Designing a nanobody against the bacterial toxin HicA

Target, HicA: MPYKANEILAKLLRAGFIIRRQSGSHIVLRHEDGRQTYVAMHTKDVPTGTFNSILKQAKLTREEFDEL

Starting nanobody, numbered sequentially along the chain: QVQLVESGGGVVQPGRSLRLSCAASGSISNAISIGWYRQAPGKQRELVASILIGINIINYADSVKGRFTISRDNSKNTMYLQMNSLKPEDTAVYYCYAVLKSKETGGWTDAEYYWGQGTQVTVSS

The predicted pose of the binder on its target:
């Protein structure tokens, strides 16, 4: 099942990421340990490739992310 | 710049309710995000509830879903946390926060975080 952008954002916030910058619906998130990722806040499901990039930048495994 | 001041904390018995307030010294209607964190003794600070204002998304920690409700009153520059069905594990210092827009560069807006001083909530029999 794909995640929606708002679900991804909520989980990243629970993982300790904070909002650093915003441009319209595009949000940059940063963790105090230096990790950074971004999420485009649309109502559509996030494509798999985009989701994988978000996780890679956040240095989270899918298993870790699912449990957030 | 904004100053945030929490109020409404206290000591209550399990099953009771409290309403926390967070008054801002200036407007938070254009904030990127507002919300509440809590920190219990010996534990890491955790997100309790947040509102992403521009996209109107509300996020709750799993442990408080169905029991806590975040809200705001823009006319009073105040946010609230209604805490129902309180449990001993909700005992913590509760901090409000606001993420305000700051510098804009190339169509991007930087975020600036502001924190309250915290208010103690103790749930014990």
């Amino acid at each position: 099942m794909p995640y929606k952008a708002n679900e991804i954002l909520a989980k990243l916030l629970r993982a300790g990421f904070i909002i650093r910058r915003q441009s319209g619906s595009h949000i940059v998130l940063r963790h105090e340990d230096g990790r950074q990722t971004y999420v485009a806040m649309h109502t559509k499901d996030v494509p798999t490739g985009t989701f994988n990039s978000i996780l890679k930048q956040a240095k989270l495994t899918r298993e870790e992310f699912d449990e957030l | 710049q904004v100053q945030l001041v929490e109020s409404g904390g206290g000591v209550v018995q399990p099953g009771r309710s409290l309403r926390l307030s967070c008054a801002a010294s200036g407007s938070i209607s254009n904030a990127i995000s507002i919300g509440w964190y809590r920190q219990a003794p010996g534990k890491q600070r955790e997100l309790v509830a947040s509102i992403l204002i521009g996209i109107n998304i509300i996020n709750y920690a799993d442990s408080v879903k169905g029991r806590f409700t975040i809200s705001r009153d823009n006319s009073k520059n105040t946010m609230y946390l209604q805490m129902n069905s309180l449990k001993p594990e909700d005992t913590a210092v509760y901090y409000c926060y606001a993420v305000l827009k700051s510098k804009e560069t190339g169509g991007w807006t930087d975020a600036e975080y502001y924190w309250g001083q915290g208010t103690q909530v103790t749930v014990s029999s």

Every structure and outcome here is a computer prediction, with no laboratory measurement behind it.

Trial 1. Problem: What does Asn59Phe + Trp108Val + Asp110Glu, in CDR2 and CDR3, do to the starting design? Solution: Computed binding goes down. In the starting design, Trp108 lies against HicA's Arg21, Gln22, Ser23, His26 and Val28, Asp110 forms a salt bridge with its Arg21, and Asn59 hydrogen-bonds to its Ala10 backbone and Arg14. The variant cannot be placed reliably. Valine probably covers too little surface, and phenylalanine's ring cannot replace those hydrogen bonds.

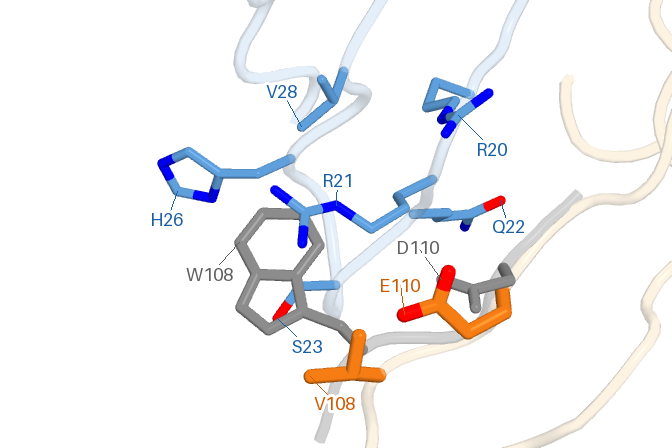
Trp108Val + Asp110Glu beside HicA's Arg20 to Ser23, His26 and Val28, with old side chains gray, new ones orange and target residues blue. The close-ups each come from a single predicted structure, whose polar contacts are dashed; the discussion ignores those that don't recur across predictions.

Trial 2. Problem: How does Ser33Asn + Ile57Pro, in CDR1 and CDR2, fare? Solution: Predicted binding is about the same, so the starting design remains the current lead. Ser33 only grazes HicA's Ile19, and Ile57 rests on its Asn6. The variant's position is uncertain, so this is weak evidence that proline fits.

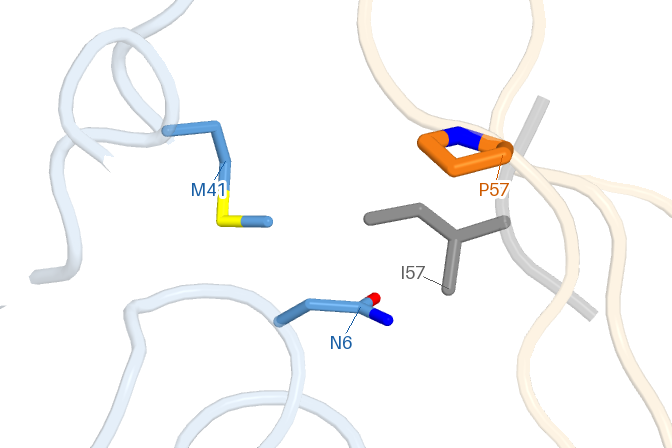
Ile57Pro with HicA's Asn6 and Met41.

Trial 3. Problem: What follows from Gly107Glu + Tyr113Asn in CDR3? Solution: Computed binding holds steady, and neither mutation is kept. Residue 107 still bonds to HicA's Ser23 through its backbone. Asn113 preserves the tyrosine's hydrogen bond to the target's Ile19 backbone but loses its packing on Ile18. New contact between the binder's Val99 and HicA's Ile19 may compensate.

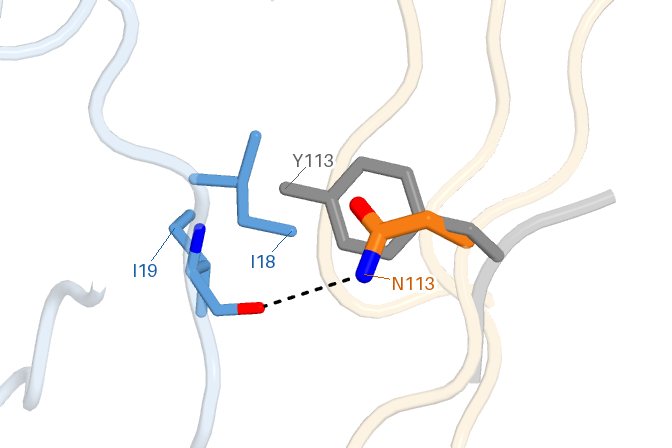
Tyr113Asn with HicA's Ile18 and Ile19.

Trial 4. Problem: What about Gly107Tyr + Trp108Gln? Solution: This variant is predicted to bind worse and has no dependable pose. Glutamine lacks the broad, flat ring that Trp108 spreads over HicA's strand, while tyrosine may crowd the loop where Gly107 meets the target's Ser23.

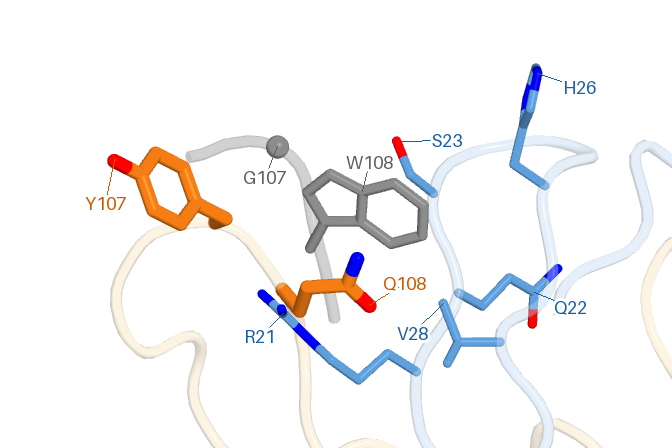
Gly107Tyr + Trp108Gln, laid onto the earlier design's pose, with HicA's Arg21 to Ser23, His26 and Val28.

Trial 5. Problem: What is the effect of Ser33Asn + Ile55Leu + Thr109Ser, one in each CDR? Solution: Predicted binding hardly moves, and the current lead stays. Asn33 packs more fully on HicA's Ile19, and Leu55 takes over isoleucine's contact with its Met41. Ser109 keeps the backbone-to-backbone hydrogen bond with the target's Gln22, as might be expected of a conservative swap.

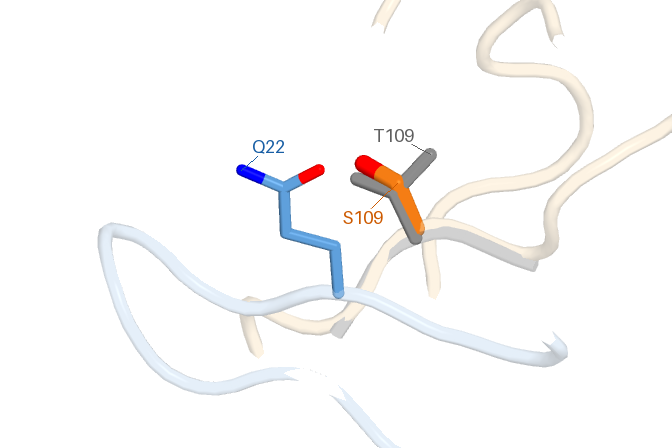
Thr109Ser with HicA's Gln22.

Trial 6. Problem: How does CDR3 respond to Trp108Glu + Thr109Arg? Solution: Computed binding goes down, and the complex becomes uncertain. Two charges replace the tryptophan's packing surface and the threonine that pairs with HicA's Gln22. Every variant without Trp108 has scored below the current lead, which suggests the ring matters, though it is never changed alone.

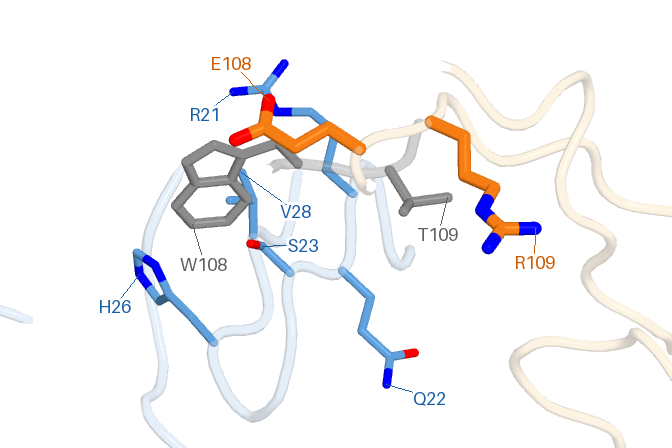
Trp108Glu + Thr109Arg with HicA's Arg21 to Ser23, His26 and Val28.

Trial 7. Problem: What happens with Ile32Lys + Ser33Met + Leu52Met, in CDR1 and CDR2? Solution: The nanobody is predicted to bind worse. In the current lead, Ile32 and Leu52 make hydrophobic contacts with HicA's Ile19 and Leu9, respectively. Lysine's charge may suit that surface poorly, but without a trustworthy pose the cause stays open.

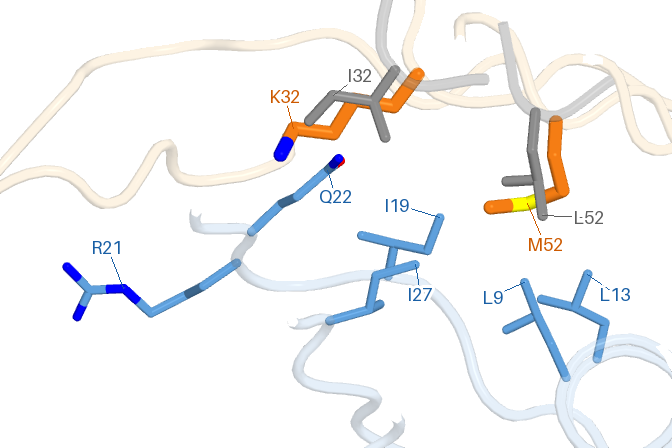
Ile32Lys + Leu52Met with HicA's Leu9, Leu13, Ile19, Arg21, Gln22 and Ile27.

Trial 8. Problem: And Ser33Leu + Thr109Arg? Solution: Computed binding goes down, with no reliable placement. Arginine at 109 may be unwelcome beside a target strand already carrying Arg20 and Arg21. Leucine could also be too bulky where Ser33 brushes HicA's Ile19.

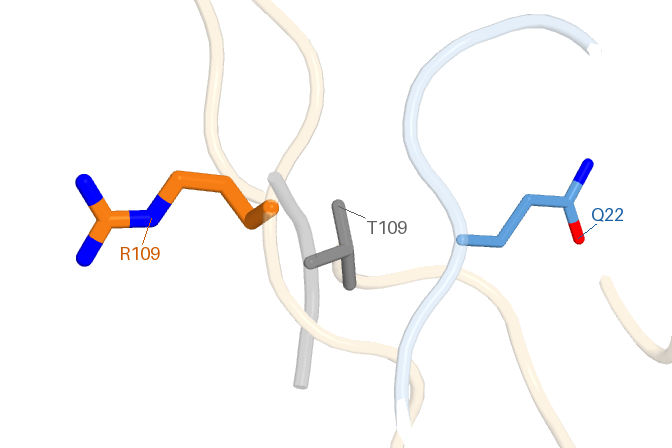
Thr109Arg with HicA's Gln22.

Trial 9. Problem: What does Ile55Tyr + Asn59Thr do in CDR2? Solution: Computed binding goes up, making this the current lead. Tyr55 still packs on HicA's Met41 and adds a hydrogen bond to its Gly24 backbone. Thr59 keeps contact with the target's Ala10 but gives up asparagine's hydrogen bonds, while the binder's Tyr60 backbone and Asp62 now engage HicA's Arg14. These gains apparently outweigh the losses, which include Leu52's packing on the target's Leu9.

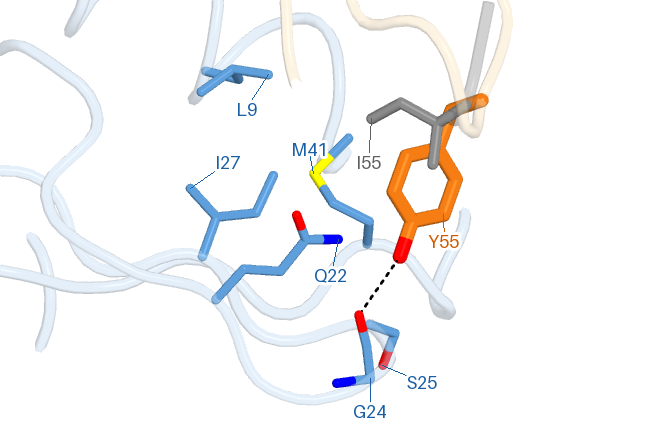
Ile55Tyr with HicA's Leu9, Gln22, Gly24, Ser25, Ile27 and Met41.

Trial 10. Problem: How does Tyr55Arg + Ile57Val + Asp110Ser compare? Solution: It is predicted to bind worse, and its pose is unresolved. Arginine removes the ring lying on HicA's Met41, and valine shortens the side chain on its Asn6. Asp110 only skims the target's Arg20 and Arg21 in the current lead, but serine forfeits its complementary charge. Any of these could contribute.

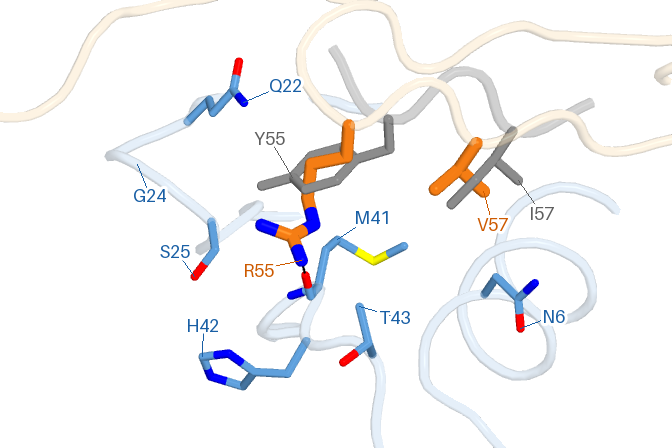
Tyr55Arg + Ile57Val with HicA's Asn6, Gln22, Gly24, Ser25 and Met41 to Thr43.

Trial 11. Problem: What comes of Ile57Leu + Tyr113Asp? Solution: Computed binding goes up, and both mutations enter the current lead. Leu57 reaches Leu9 as well as Asn6 on HicA's helix. Asp113 trades tyrosine's contacts with the target's Ile18 and Ile19 for a salt bridge with Arg20. Wider packing and charge pairing plausibly offset losses elsewhere, including the binder's Tyr55 hydrogen bond and Asp62 salt bridge.

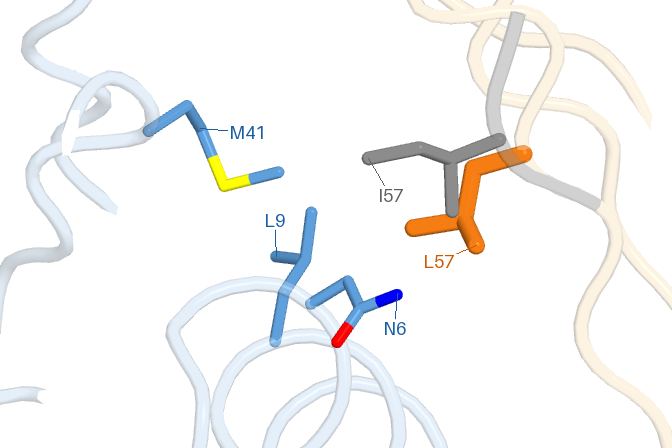
Ile57Leu with HicA's Asn6, Leu9 and Met41.

Trial 12. Problem: What is the result of Leu52Tyr + Ala111Val? Solution: Computed binding goes down. Tyr52 packs on HicA's Leu9, Ile19 and Ile27, which leucine only brushes, and hydrogen-bonds to its Gln22. Val111, however, loses alanine's backbone-to-backbone bond with the target's Arg20 while still touching that residue. Its branched side chain may disturb the strand pairing.

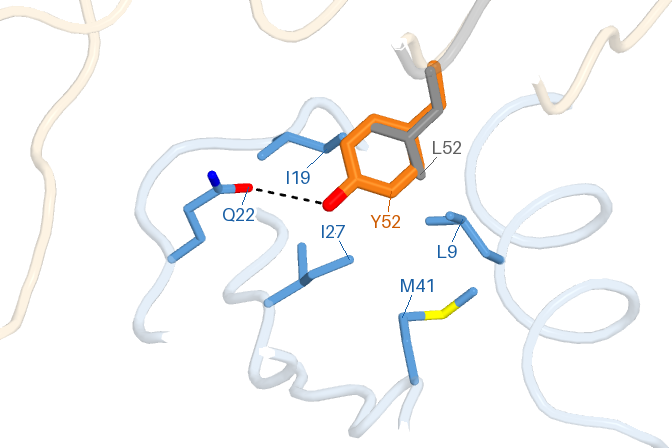
Leu52Tyr with HicA's Leu9, Ile19, Gln22, Ile27 and Met41.

Trial 13. Problem: What if the pair is Leu52Tyr + Glu112Leu? Solution: This design is predicted to bind better and becomes the current lead. Tyr52 makes the same contacts as in trial 12, now with Ala111 intact, which points to valine as the earlier liability. Residue 112 has no stable contact with HicA before or after, so contacts cannot explain any share it has in the gain.

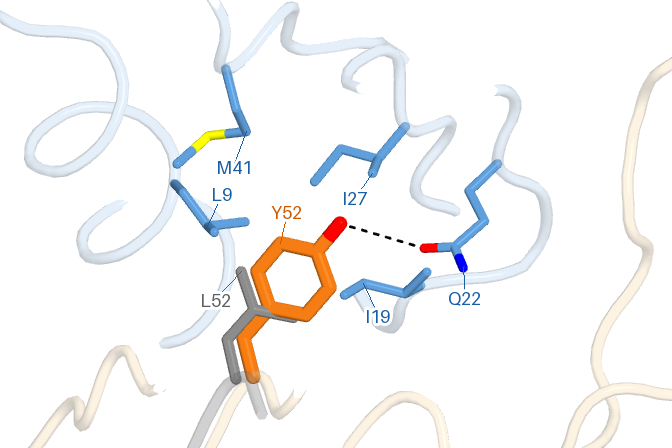
Leu52Tyr among HicA's Leu9, Ile19, Gln22, Ile27 and Met41.

Trial 14. Problem: Where does Ser33Asn + Tyr52Val + Thr59Asn take the design? Solution: Computed binding goes up, and all three are carried forward. Asn59 restores hydrogen bonds to HicA's Ala10 backbone and Arg14, though the binder's Tyr60 loses its bond there. Asn33 packs on the target's Ile19. Val52 retains only the contact with HicA's Leu9, but the binder's Tyr37, Tyr55 and Leu57 gain the target's Ile18, Ile27 and Ala10, respectively. A smaller residue 52 may let its neighbors settle closer.

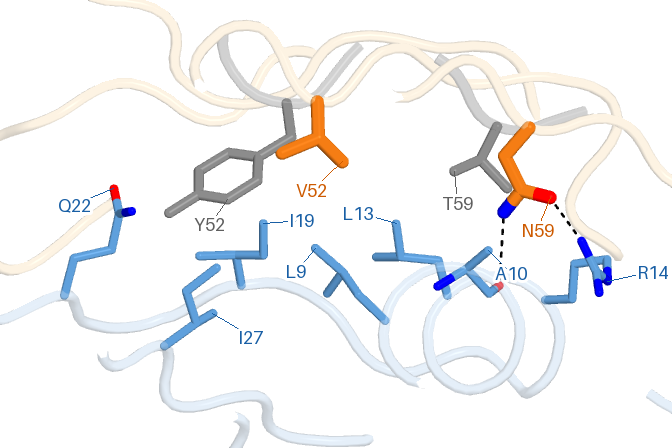
Tyr52Val + Thr59Asn with HicA's Leu9, Ala10, Leu13, Arg14, Ile19, Gln22 and Ile27.

Trial 15. Problem: What difference does Val52Thr + Asp113Glu make? Solution: Predicted binding is essentially unchanged, and the current lead stands. The more polar Thr52 only grazes HicA's Leu9. Glu113 keeps aspartate's packing on the target's Ile18 but loses the Arg20 salt bridge, and the binder's Asn33 and Tyr37 also lose contacts. The contacts do not explain why this costs so little.

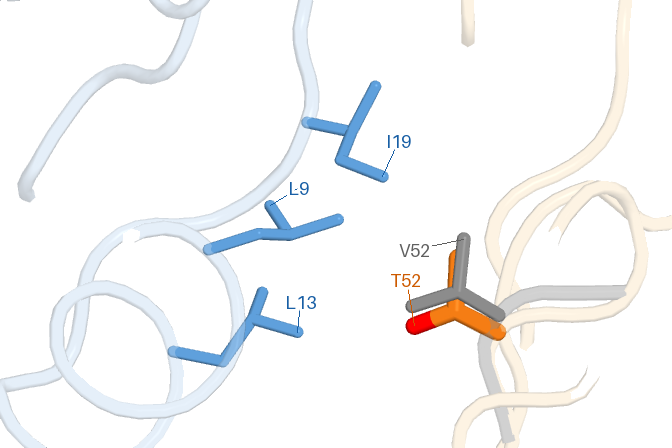
Val52Thr with HicA's Leu9, Leu13 and Ile19.

Trial 16. Problem: How does Val52Ala + Gly107Asp turn out? Solution: The variant is predicted to bind worse. Asp107 keeps the backbone bond to HicA's Ser23, but Ala52 scarcely reaches its Leu9. Although the binder's Tyr55 picks up that contact, Tyr37 and Val99 lose the target's Ile18 and Ile19. Alanine may be too small to support this hydrophobic patch.

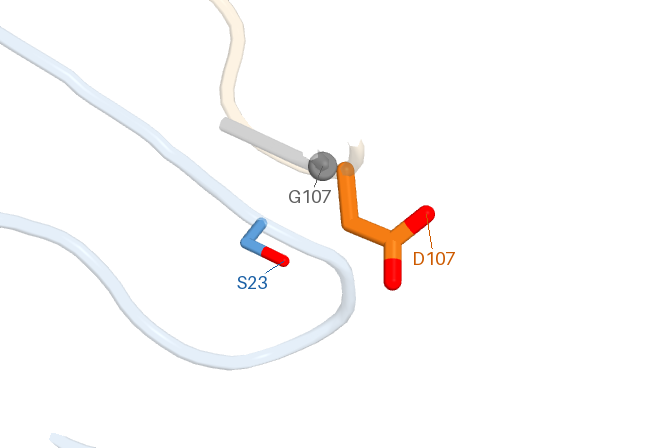
Gly107Asp with HicA's Ser23.

Trial 17. Problem: What does Ser50Leu + Thr109Val, in CDR2 and CDR3, bring? Solution: Computed binding goes down sharply. Leu50 packs on HicA's Leu13, which serine only grazes, and Val109 keeps the backbone bond with its Gln22. Yet the binder's Ile32, Asn33 and Tyr37 lose packing on the target's Gln22, Ile19 and Ile18, and its Lys65 nears HicA's like-charged Arg14. Leucine may wedge the surfaces apart, though valine's role cannot be separated.

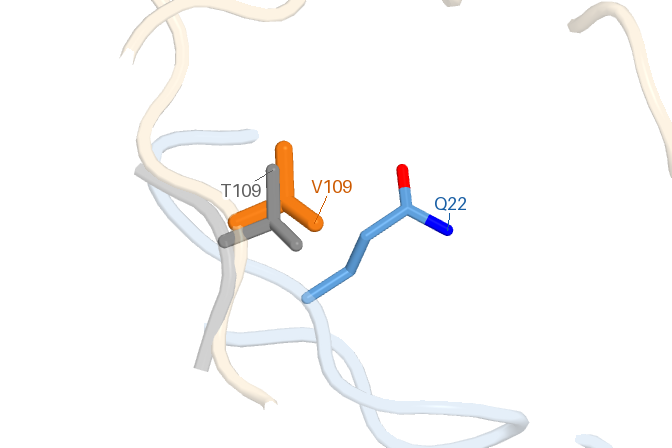
Thr109Val with HicA's Gln22.

The best design overall comes from trial 14. It carries Ser33Asn + Leu52Val + Ile55Tyr + Ile57Leu + Glu112Leu + Tyr113Asp and is predicted to bind far better than the start, with a confidently modelled interface.

Final nanobody: QVQLVESGGGVVQPGRSLRLSCAASGSISNAINIGWYRQAPGKQRELVASIVIGYNLINYADSVKGRFTISRDNSKNTMYLQMNSLKPEDTAVYYCYAVLKSKETGGWTDALDYWGQGTQVTVSS

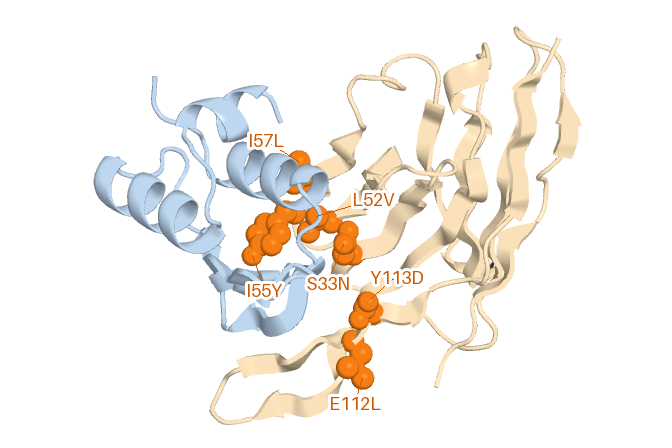
The final complex, with HicA pale blue, the nanobody pale orange and side chains that differ from the start as orange spheres.

Along HicA's strand, the predictions favor a CDR3 that pairs backbones through Thr109 and Ala111, lays Trp108 across the surface, and meets the target's Arg21 and Arg20 with Asp110 and Asp113. The binder's Ile32, Asn33, Tyr37, Val99 and Trp115 cover HicA's hydrophobic Ile18 and Ile19.

On the target's helix, they favor nonpolar packing from the binder's Leu47, Val52 and Leu57, with hydrogen bonds from Asn59. Beside it, the binder's Tyr55 supplies a ring for HicA's Ile27 and Met41.

The predictions discourage replacing Trp108, adding positive charge at binder positions 32, 55 or 109, enlarging Ser50 or Ala111, and shrinking residue 52 to alanine. Each of these was tried only alongside other mutations, so the cautions are inferences.